Engineer: How does a small helical binder cover a patch of exposed aromatic rings when charged arginines sit right beside them? That is the problem posed by this site on a bacterial chalcone isomerase domain-containing protein.

The target is: MKILLKDCICASFLFSIVSSFAAEFEDPLQDLRLVGEAQLRVFFWRIYDSSIYTTSGSYEGVEPGLALKIEYRRAIDGDEFISRTGEEWEKLGLLSDESSEWLAKLEEFLPSVIRGDVIILKVGDNLESIFHYNFERIGEIKTPQFTRDFLSIWLSEKSSYPKLQQQLIGR

The starting minibinder, 72 residues long, is: SEEVKRKLADFIYEHLSQKPGYSEEKYFDLLEKAFEKYEELSKIFGDDEDEFEDLDDYLENYDIDDLIDYLN

The predicted pose of the binder on its target:
Amino acid sequence: MKILLKDCICASFLFSIVSSFAAEFEDPLQDLRLVGEAQLRVFFWRIYDSSIYTTSGSYEGVEPGLALKIEYRRAIDGDEFISRTGEEWEKLGLLSDESSEWLAKLEEFLPSVIRGDVIILKVGDNLESIFHYNFERIGEIKTPQFTRDFLSIWLSEKSSYPKLQQQLIGR
Amino acid sequence: SEEVKRKLADFIYEHLSQKPGYSEEKYFDLLEKAFEKYEELSKIFGDDEDEFEDLDDYLENYDIDDLIDYLN
């Protein structure tokens, strides 16, 4: 019986593939401190639990290291998320030619969610938005203005949900 | 469910009746809007009993002015 060097290499490749896959699993909240948390309801129906994290534990505006965590309390279709995002931007007076490009990018990688699913937006060093779904990195949008406009839905003083906004910023 | 509607009616009466300018007409007007919204959203979200398991705790800290703003 001859043992080929090829058989040893194949086993090494499988082990390497598993290691590479596991390496994309990261904790975007590592070394961050909770600022505040709030639950979104429509009337009395629970939609999601939300929280804001920063490196200091205080909210000082949109900055690198800020993270928004959304834990869903019910199933939400991805196209409803996209539609709702556009509606909230419209209410905030933020719609621009770029907004539809950003919605299309979100649609490319944001999934429909079920109860217990978690989406995290982590603000990168260049103010990019880095998205995780159940702690797996699923996409990003590099434009700083997207990061500001998207987080305004929750963090603007003009948010559709002023009590939620106050709770999220630790007030 | 009838239990959720009863809790909502009790909440509205308890908090609205303490406001200046209260009248039964204001109570029934707000209640009608609240019930119509509840029925509308129940068709969308359902009314399974676990949807409202924390309702008493939630209403304990809920601001009636937020409900009025939401319904108007």
């Amino acid at each position: 019986m001859k043992i080929l060097l090829k058989d040893c290499i194949c086993a090494s490749f499988l082990f390497s593939i598993v290691s590479s896959f596991a390496a994309e699993f990261e904790d975007p909240l590592q070394d961050l401190r909770l600022v505040g948390e709030a639950q979104l309801r429509v009337f009395f129906w629970r939609i999601y639990d939300s929280s804001i994290y920063t490196t200091s534990g205080s909210y000082e505006g949109v900055e690198p290291g800020l993270a928004l965590k959304i834990e869903y309390r019910r199933a939400i279709d991805g196209d409803e998320f996209i539609s709702r995002t556009g509606e909230e931007w419209e209410k905030l007076g933020l719609l621009s030619d770029e907004s539809s490009e950003w919605l299309a990018k979100l649609e490319e990688f944001l999934p429909s969610v079920i109860r217990g699913d978690v989406i995290i937006l982590k603000v990168g060093d260049n103010l990019e938005s880095i998205f995780h779904y159940n702690f797996e990195r699923i996409g990003e949008i590099k434009t700083p203005q997207f990061t500001r406009d998207f987080l305004s839905i929750w963090l603007s003083e003009k948010s559709s949900y002023p009590k939620l906004q106050q709770q999220l910023i630790g007030r | 469910s009838e239990e959720v509607k009863r809790k909502l009616a009790d909440f509205i009466y308890e908090h609205l009746s303490q406001k200046p300018g209260y009248s039964e007409e204001k109570y029934f007007d707000l209640l009608e809007k609240a019930f119509e919204k509840y029925e509308e959203l129940s068709k969308i979200f359902g009314d399974d009993e676990d949807e409202f398991e924390d309702l008493d705790d939630y209403l304990e800290n809920y601001d009636i002015d937020d409900l009025i703003d939401y319904l108007n």

Analyst: Each effect comes from a computed assessment of a predicted interface, so neither structures nor outcomes are measured. The target presents a hydrophobic run of Val42, Phe43, Phe44 and Trp45, with Arg41, Arg46, Arg74 and Arg115 nearby. All four binder helices touch the hydrophobic run, and acidic side chains on helix 3 pair with arginines.

Engineer: What does Glu40Arg+Phe45Tyr do in helix 2?

Analyst: Predicted affinity falls, so the start remains the parent. Binder position 40 makes no lasting contact either way, and Tyr45 keeps the phenylalanine's contacts with target Val42, Trp45, Ile47 and Arg74. Binder Glu51 leaves target Trp45, but the contacts offer no clear cause.

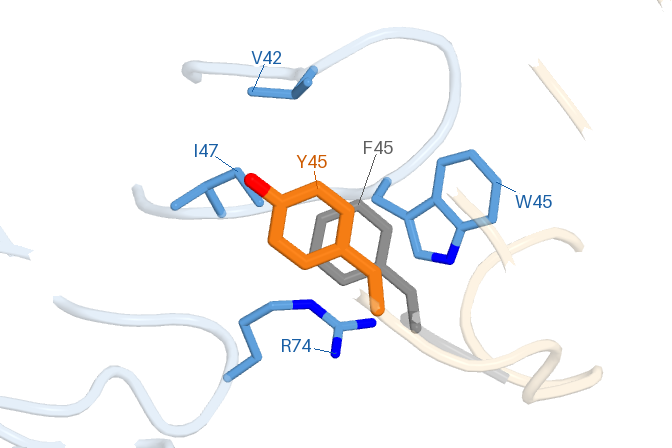
Phe45Tyr with target Val42, Trp45, Ile47 and Arg74, showing the old side chain in gray, the new in orange and the target's residues in blue. Each close-up shows one of several predicted models, with close polar atoms joined by dashes; the text goes by what most predictions agree on, which may be fewer bonds.

Engineer: And Ser23Thr?

Analyst: Predicted affinity holds about level, and the parent stays. Neither side chain engages the target from this loop, so the added methyl group probably has nothing there to touch.

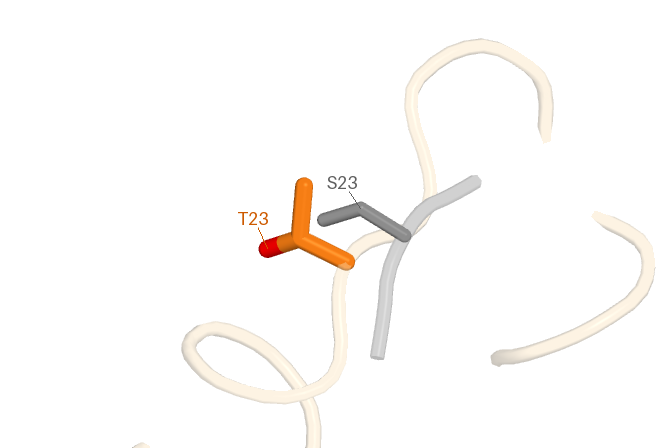
Ser23Thr, with no target residue near enough to draw.

Engineer: How does Phe45Trp+Tyr70Leu fare?

Analyst: This mutant is dropped because predicted affinity falls. The tryptophan meets the same target residues but loses the backbone hydrogen bond to target Arg74, perhaps because its bulk displaces the main chain. In helix 4, binder Leu70 still touches target Phe43. Either substitution could be responsible.

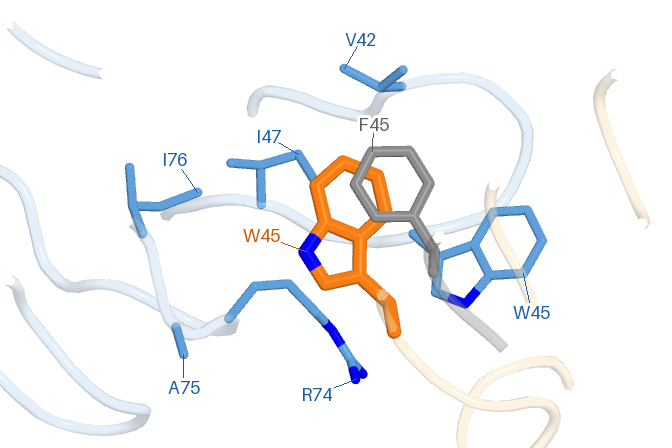
Phe45Trp among target Val42, Trp45, Ile47, Arg74 and Ile76.

Engineer: What about Leu8Gly+Tyr58His?

Analyst: Predicted affinity falls, and neither is kept. In helix 1, binder Leu8 rests against target Phe43 and Phe44, whereas glycine only grazes Phe44. In helix 3, binder His58 gains a hydrogen bond to target Arg41 but gives up the tyrosine's contact with Phe44. Both substitutions uncover aromatic surface, a plausible cost.

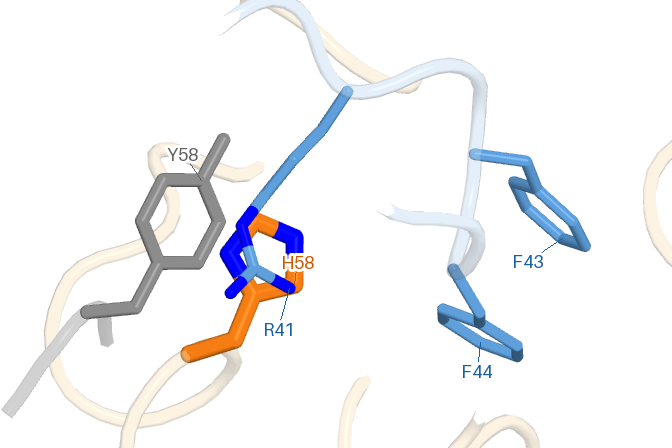
Tyr58His beside target Arg41, Phe43 and Phe44.

Engineer: What happens with Glu53Leu in helix 3?

Analyst: Predicted affinity rises, and this mutant becomes the parent. Both side chains merely brush target Arg46, so direct contact does not explain it. Elsewhere, binder Val4 and Tyr38 reach target Phe44 and binder Ile44 meets target Glu80, while binder Leu8 leaves Phe44 and some backbone hydrogen bonds disappear. The benefit may come from this resettling.

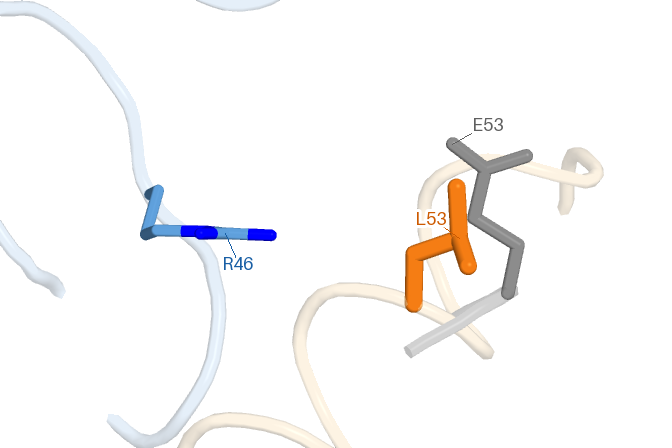
Glu53Leu near target Arg46, with the old binder laid onto the new pose.

Engineer: On that parent, what does Lys37Phe+Asp50Asn give?

Analyst: A fall in predicted affinity, so the parent stands. In helix 2, binder Phe37 touches target Phe43 just as lysine does. In helix 3, neutral Asn50 stays against target Arg115 but cannot form the aspartate's salt bridge. That lost charge pair is a reasonable suspect, though it is not tested alone.

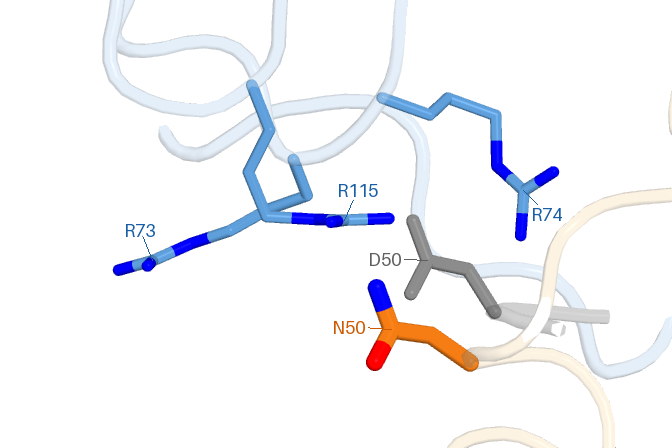
Asp50Asn with target Arg73, Arg74 and Arg115.

Engineer: And Asp48Leu, in the loop between helices 2 and 3?

Analyst: Predicted affinity falls sharply, and the aspartate stays. Binder Asp48 forms a salt bridge with target Arg74 in the parent. Leucine lies against target Trp45 instead, the binder shifts, and its Leu41 loses that same ring. The charge pair may help position the binder in a way that another hydrophobic contact cannot.

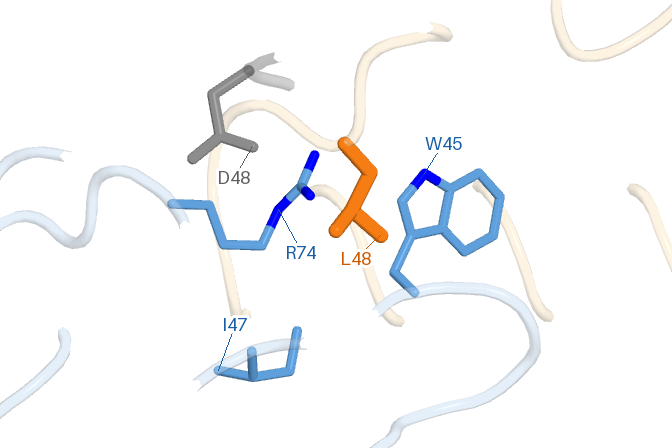
Asp48Leu with target Trp45, Ile47 and Arg74, the old binder overlaid on the new pose.

Engineer: What comes of Phe45Met+Tyr58Glu?

Analyst: There is a large fall in predicted affinity, and both are discarded. Binder Met45 keeps most of the ring's partners, though not target Ile76. Binder Glu58 forms salt bridges with target Arg41 and Arg46 but abandons Phe43 and Phe44, which the tyrosine covers, and the pose moves. The new charge pairs apparently cannot make up for the aromatic packing.

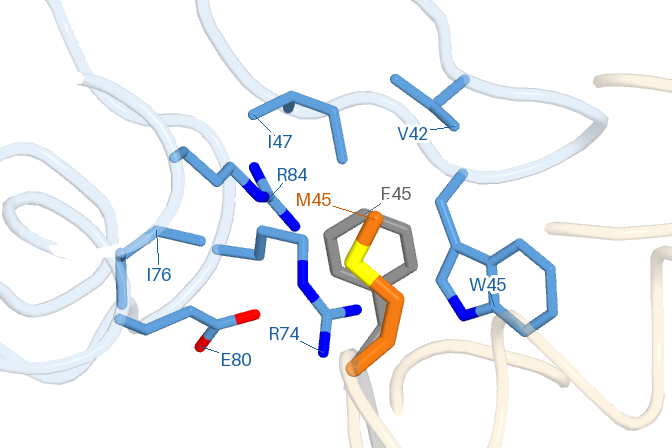
Phe45Met amid target Val42, Trp45, Ile47, Arg74 and Ile76.

Engineer: What about Glu51Val+Tyr58Glu, both in helix 3?

Analyst: Predicted affinity again falls steeply, leaving the parent in place. Binder Val51 still touches target Phe44 and Trp45 but lacks the glutamate's hydrogen bond to Trp45. Binder Glu58 gains the same salt bridges and loses target Phe43, while binder Asp54 comes away from target Phe44 and Trp45. Tyr58Glu is common to this mutant and the previous one, which implicates it without isolating it.

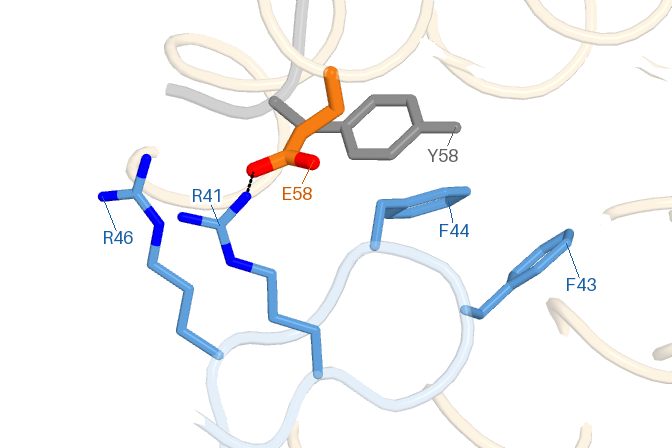
Tyr58Glu beside target Arg41, Phe43, Phe44 and Arg46.

Engineer: How does Glu2Asn+Glu51Ala fare?

Analyst: Predicted affinity rises, and both join Glu53Leu in the parent. Binder position 2, in helix 1, has no stable target contact before or after. Binder Ala51 still touches target Trp45, giving up the hydrogen bond to it and the contact with Phe44, while the backbone of binder Gly46 regains a hydrogen bond to that tryptophan. A small side chain may let the loop settle, but the credit belongs to the pair.

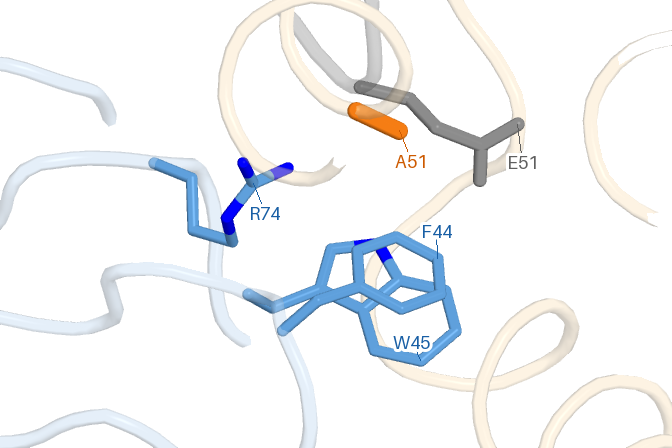
Glu51Ala with target Phe44, Trp45 and Arg74.

Engineer: What does Leu41Gly do?

Analyst: It makes predicted affinity fall, so leucine is retained. From helix 2, binder Leu41 spans target Val42, Phe43 and Trp45, while glycine scarcely reaches Trp45. Binder Ser42 and Ala51 lose that ring too. Glycine probably leaves a hole in the interface and may also loosen the helix.

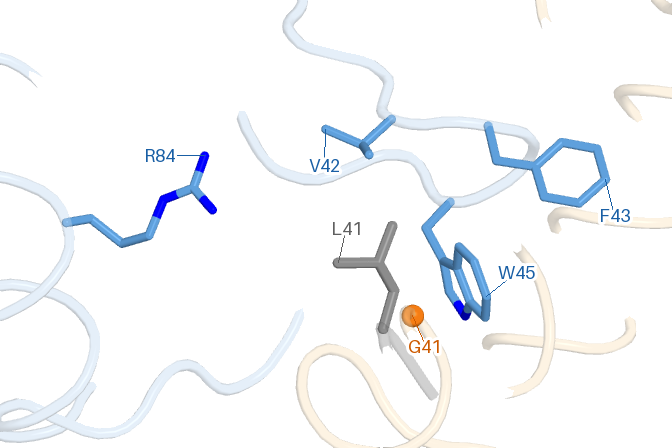
Leu41Gly facing target Val42, Phe43, Trp45 and Arg84.

Engineer: And Asp54Asn+Leu67Arg?

Analyst: Predicted affinity falls a long way, and the mutant is set aside. In helix 3, binder Asp54 forms salt bridges with target Arg46 and Arg74. Asparagine, similar in shape but neutral, keeps a hydrogen bond to the Arg46 backbone and loses both bridges. In helix 4, binder Arg67 drops the leucine's contact with target Phe43. Charge pairing and hydrophobic cover are lost together, so their costs cannot be separated.

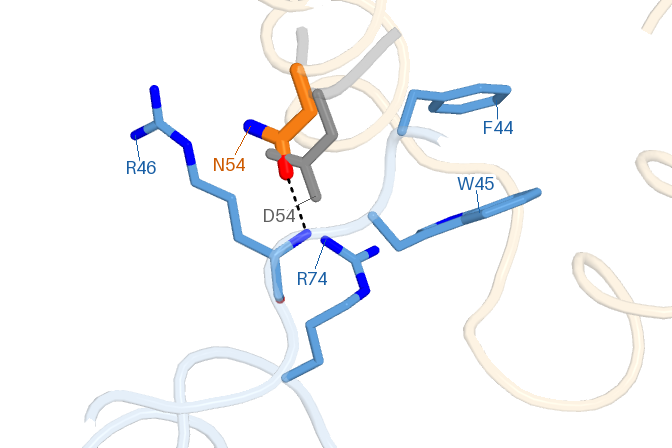
Asp54Asn with target Phe44, Trp45, Arg46 and Arg74.

Engineer: What is the result of Tyr38Phe+Tyr62His?

Analyst: Predicted affinity is essentially unchanged, and so the parent is kept. In helix 2, binder Phe38 preserves the contacts with target Phe44 and Trp45, suggesting that the ring matters more than the hydroxyl. In a loop, binder His62 touches target Arg41 as the tyrosine does.

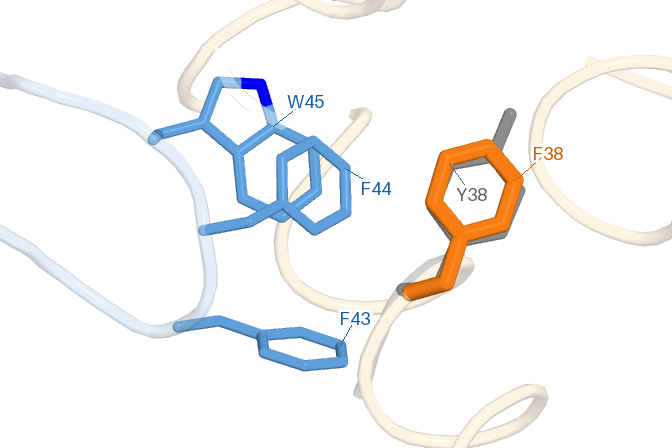
Tyr38Phe next to target Phe43, Phe44 and Trp45.

Engineer: How about Asp54Glu+Tyr58His?

Analyst: The fall in predicted affinity is large, and neither carries forward. Binder Glu54 still reaches target Arg74 and the Arg46 backbone, but loses the Arg46 salt bridge and the packing against Phe44 and Trp45. Binder His58 hydrogen-bonds to target Arg41 but leaves Phe43. The charge at binder position 54 is preserved, so length may matter there too, although the histidine could share the blame.

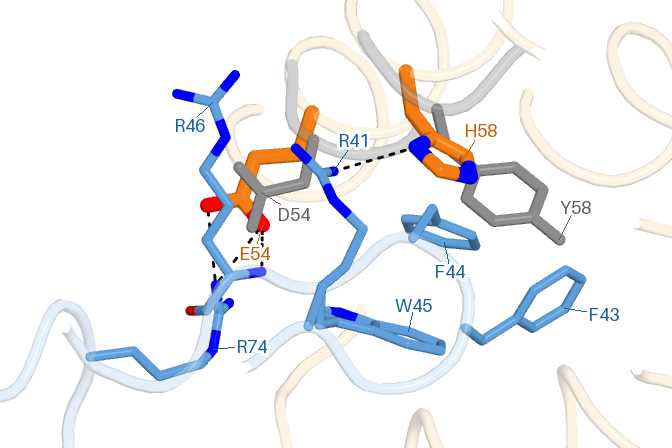
Asp54Glu+Tyr58His with target Arg41, Phe43, Phe44, Trp45, Arg46 and Arg74.

Engineer: What does Phe11Trp do in helix 1?

Analyst: Predicted affinity hardly moves, and the substitution is not adopted. Neither ring makes a persistent contact with the target, which probably explains why the extra bulk brings nothing.

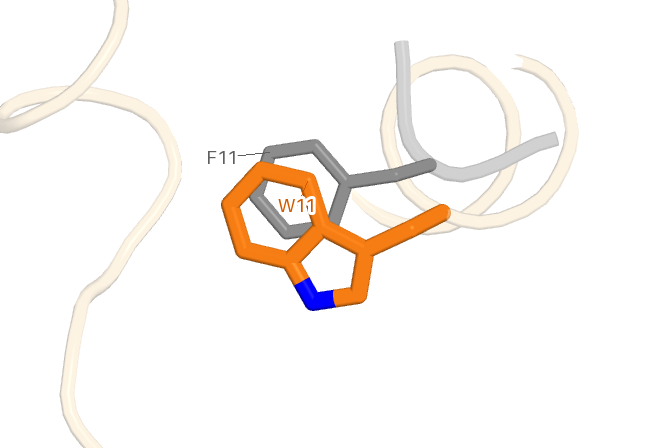
Phe11Trp, with no target residue within drawing range.

Engineer: And Tyr38Phe+Gly46Ile?

Analyst: Here predicted affinity falls, so the parent remains. Binder Phe38 again keeps its contacts. In the loop, binder Ile46 loses the glycine's backbone hydrogen bond to target Trp45, and neighbouring binder Phe45 loses its own to target Arg74. Since Tyr38Phe is tolerated alongside Tyr62His, Gly46Ile is the likelier cause: a branched side chain may resist the turn that glycine allows.

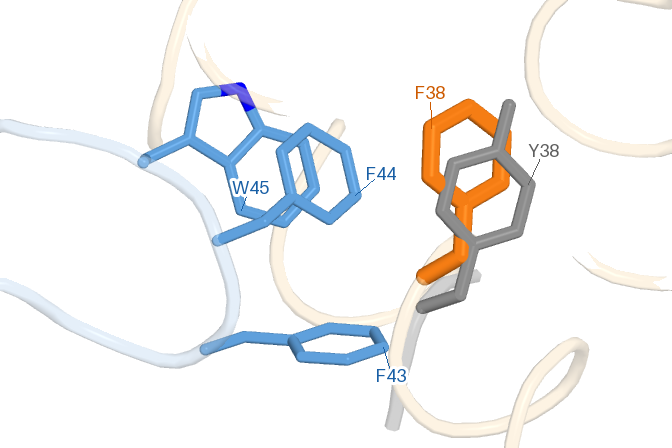
Tyr38Phe with target Phe43, Phe44 and Trp45.

Engineer: Which design is best overall?

Analyst: The one carrying Glu2Asn+Glu51Ala+Glu53Leu, with a confidently modelled interface and predicted affinity far above the start.

Its sequence is: SNEVKRKLADFIYEHLSQKPGYSEEKYFDLLEKAFEKYEELSKIFGDDEDAFLDLDDYLENYDIDDLIDYLN

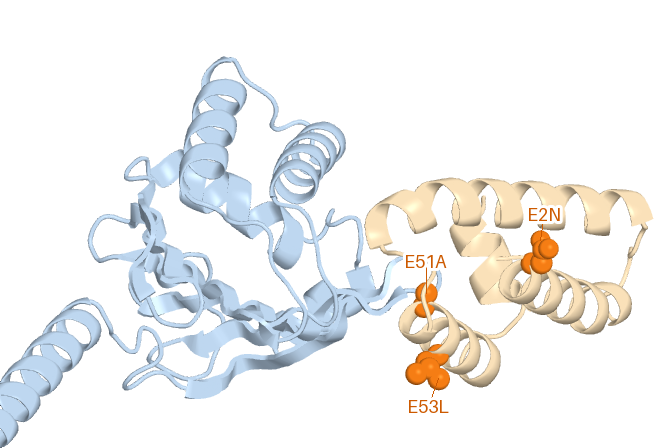
The final complex, with the target pale blue, the binder pale orange and side chains that differ from the start as orange spheres.

Engineer: So what does this target want from a binder?

Analyst: The predictions favor close hydrophobic cover for target Phe43, Phe44 and Trp45. On the binder, that means leucine at 41, phenylalanine at 45, tyrosine at 58 and an aromatic ring at 38, supported by Leu8, Leu67 and Tyr70. For the target's arginines they favor aspartates at binder positions 48, 50 and 54, although the Asp48 salt bridge is not among the final design's contacts. They also favor small residues near target Trp45, namely binder Gly46 and Ala51, and leucine at 53, whose benefit seems indirect.

They argue against stripping hydrophobic side chains down to glycine, neutralizing those aspartates, lengthening binder Asp54, or trading the ring of binder Tyr58 for salt bridges. The evidence is most direct for binder Leu41, Asp48 and Leu53, each tested alone; the other preferences are inferred from paired substitutions.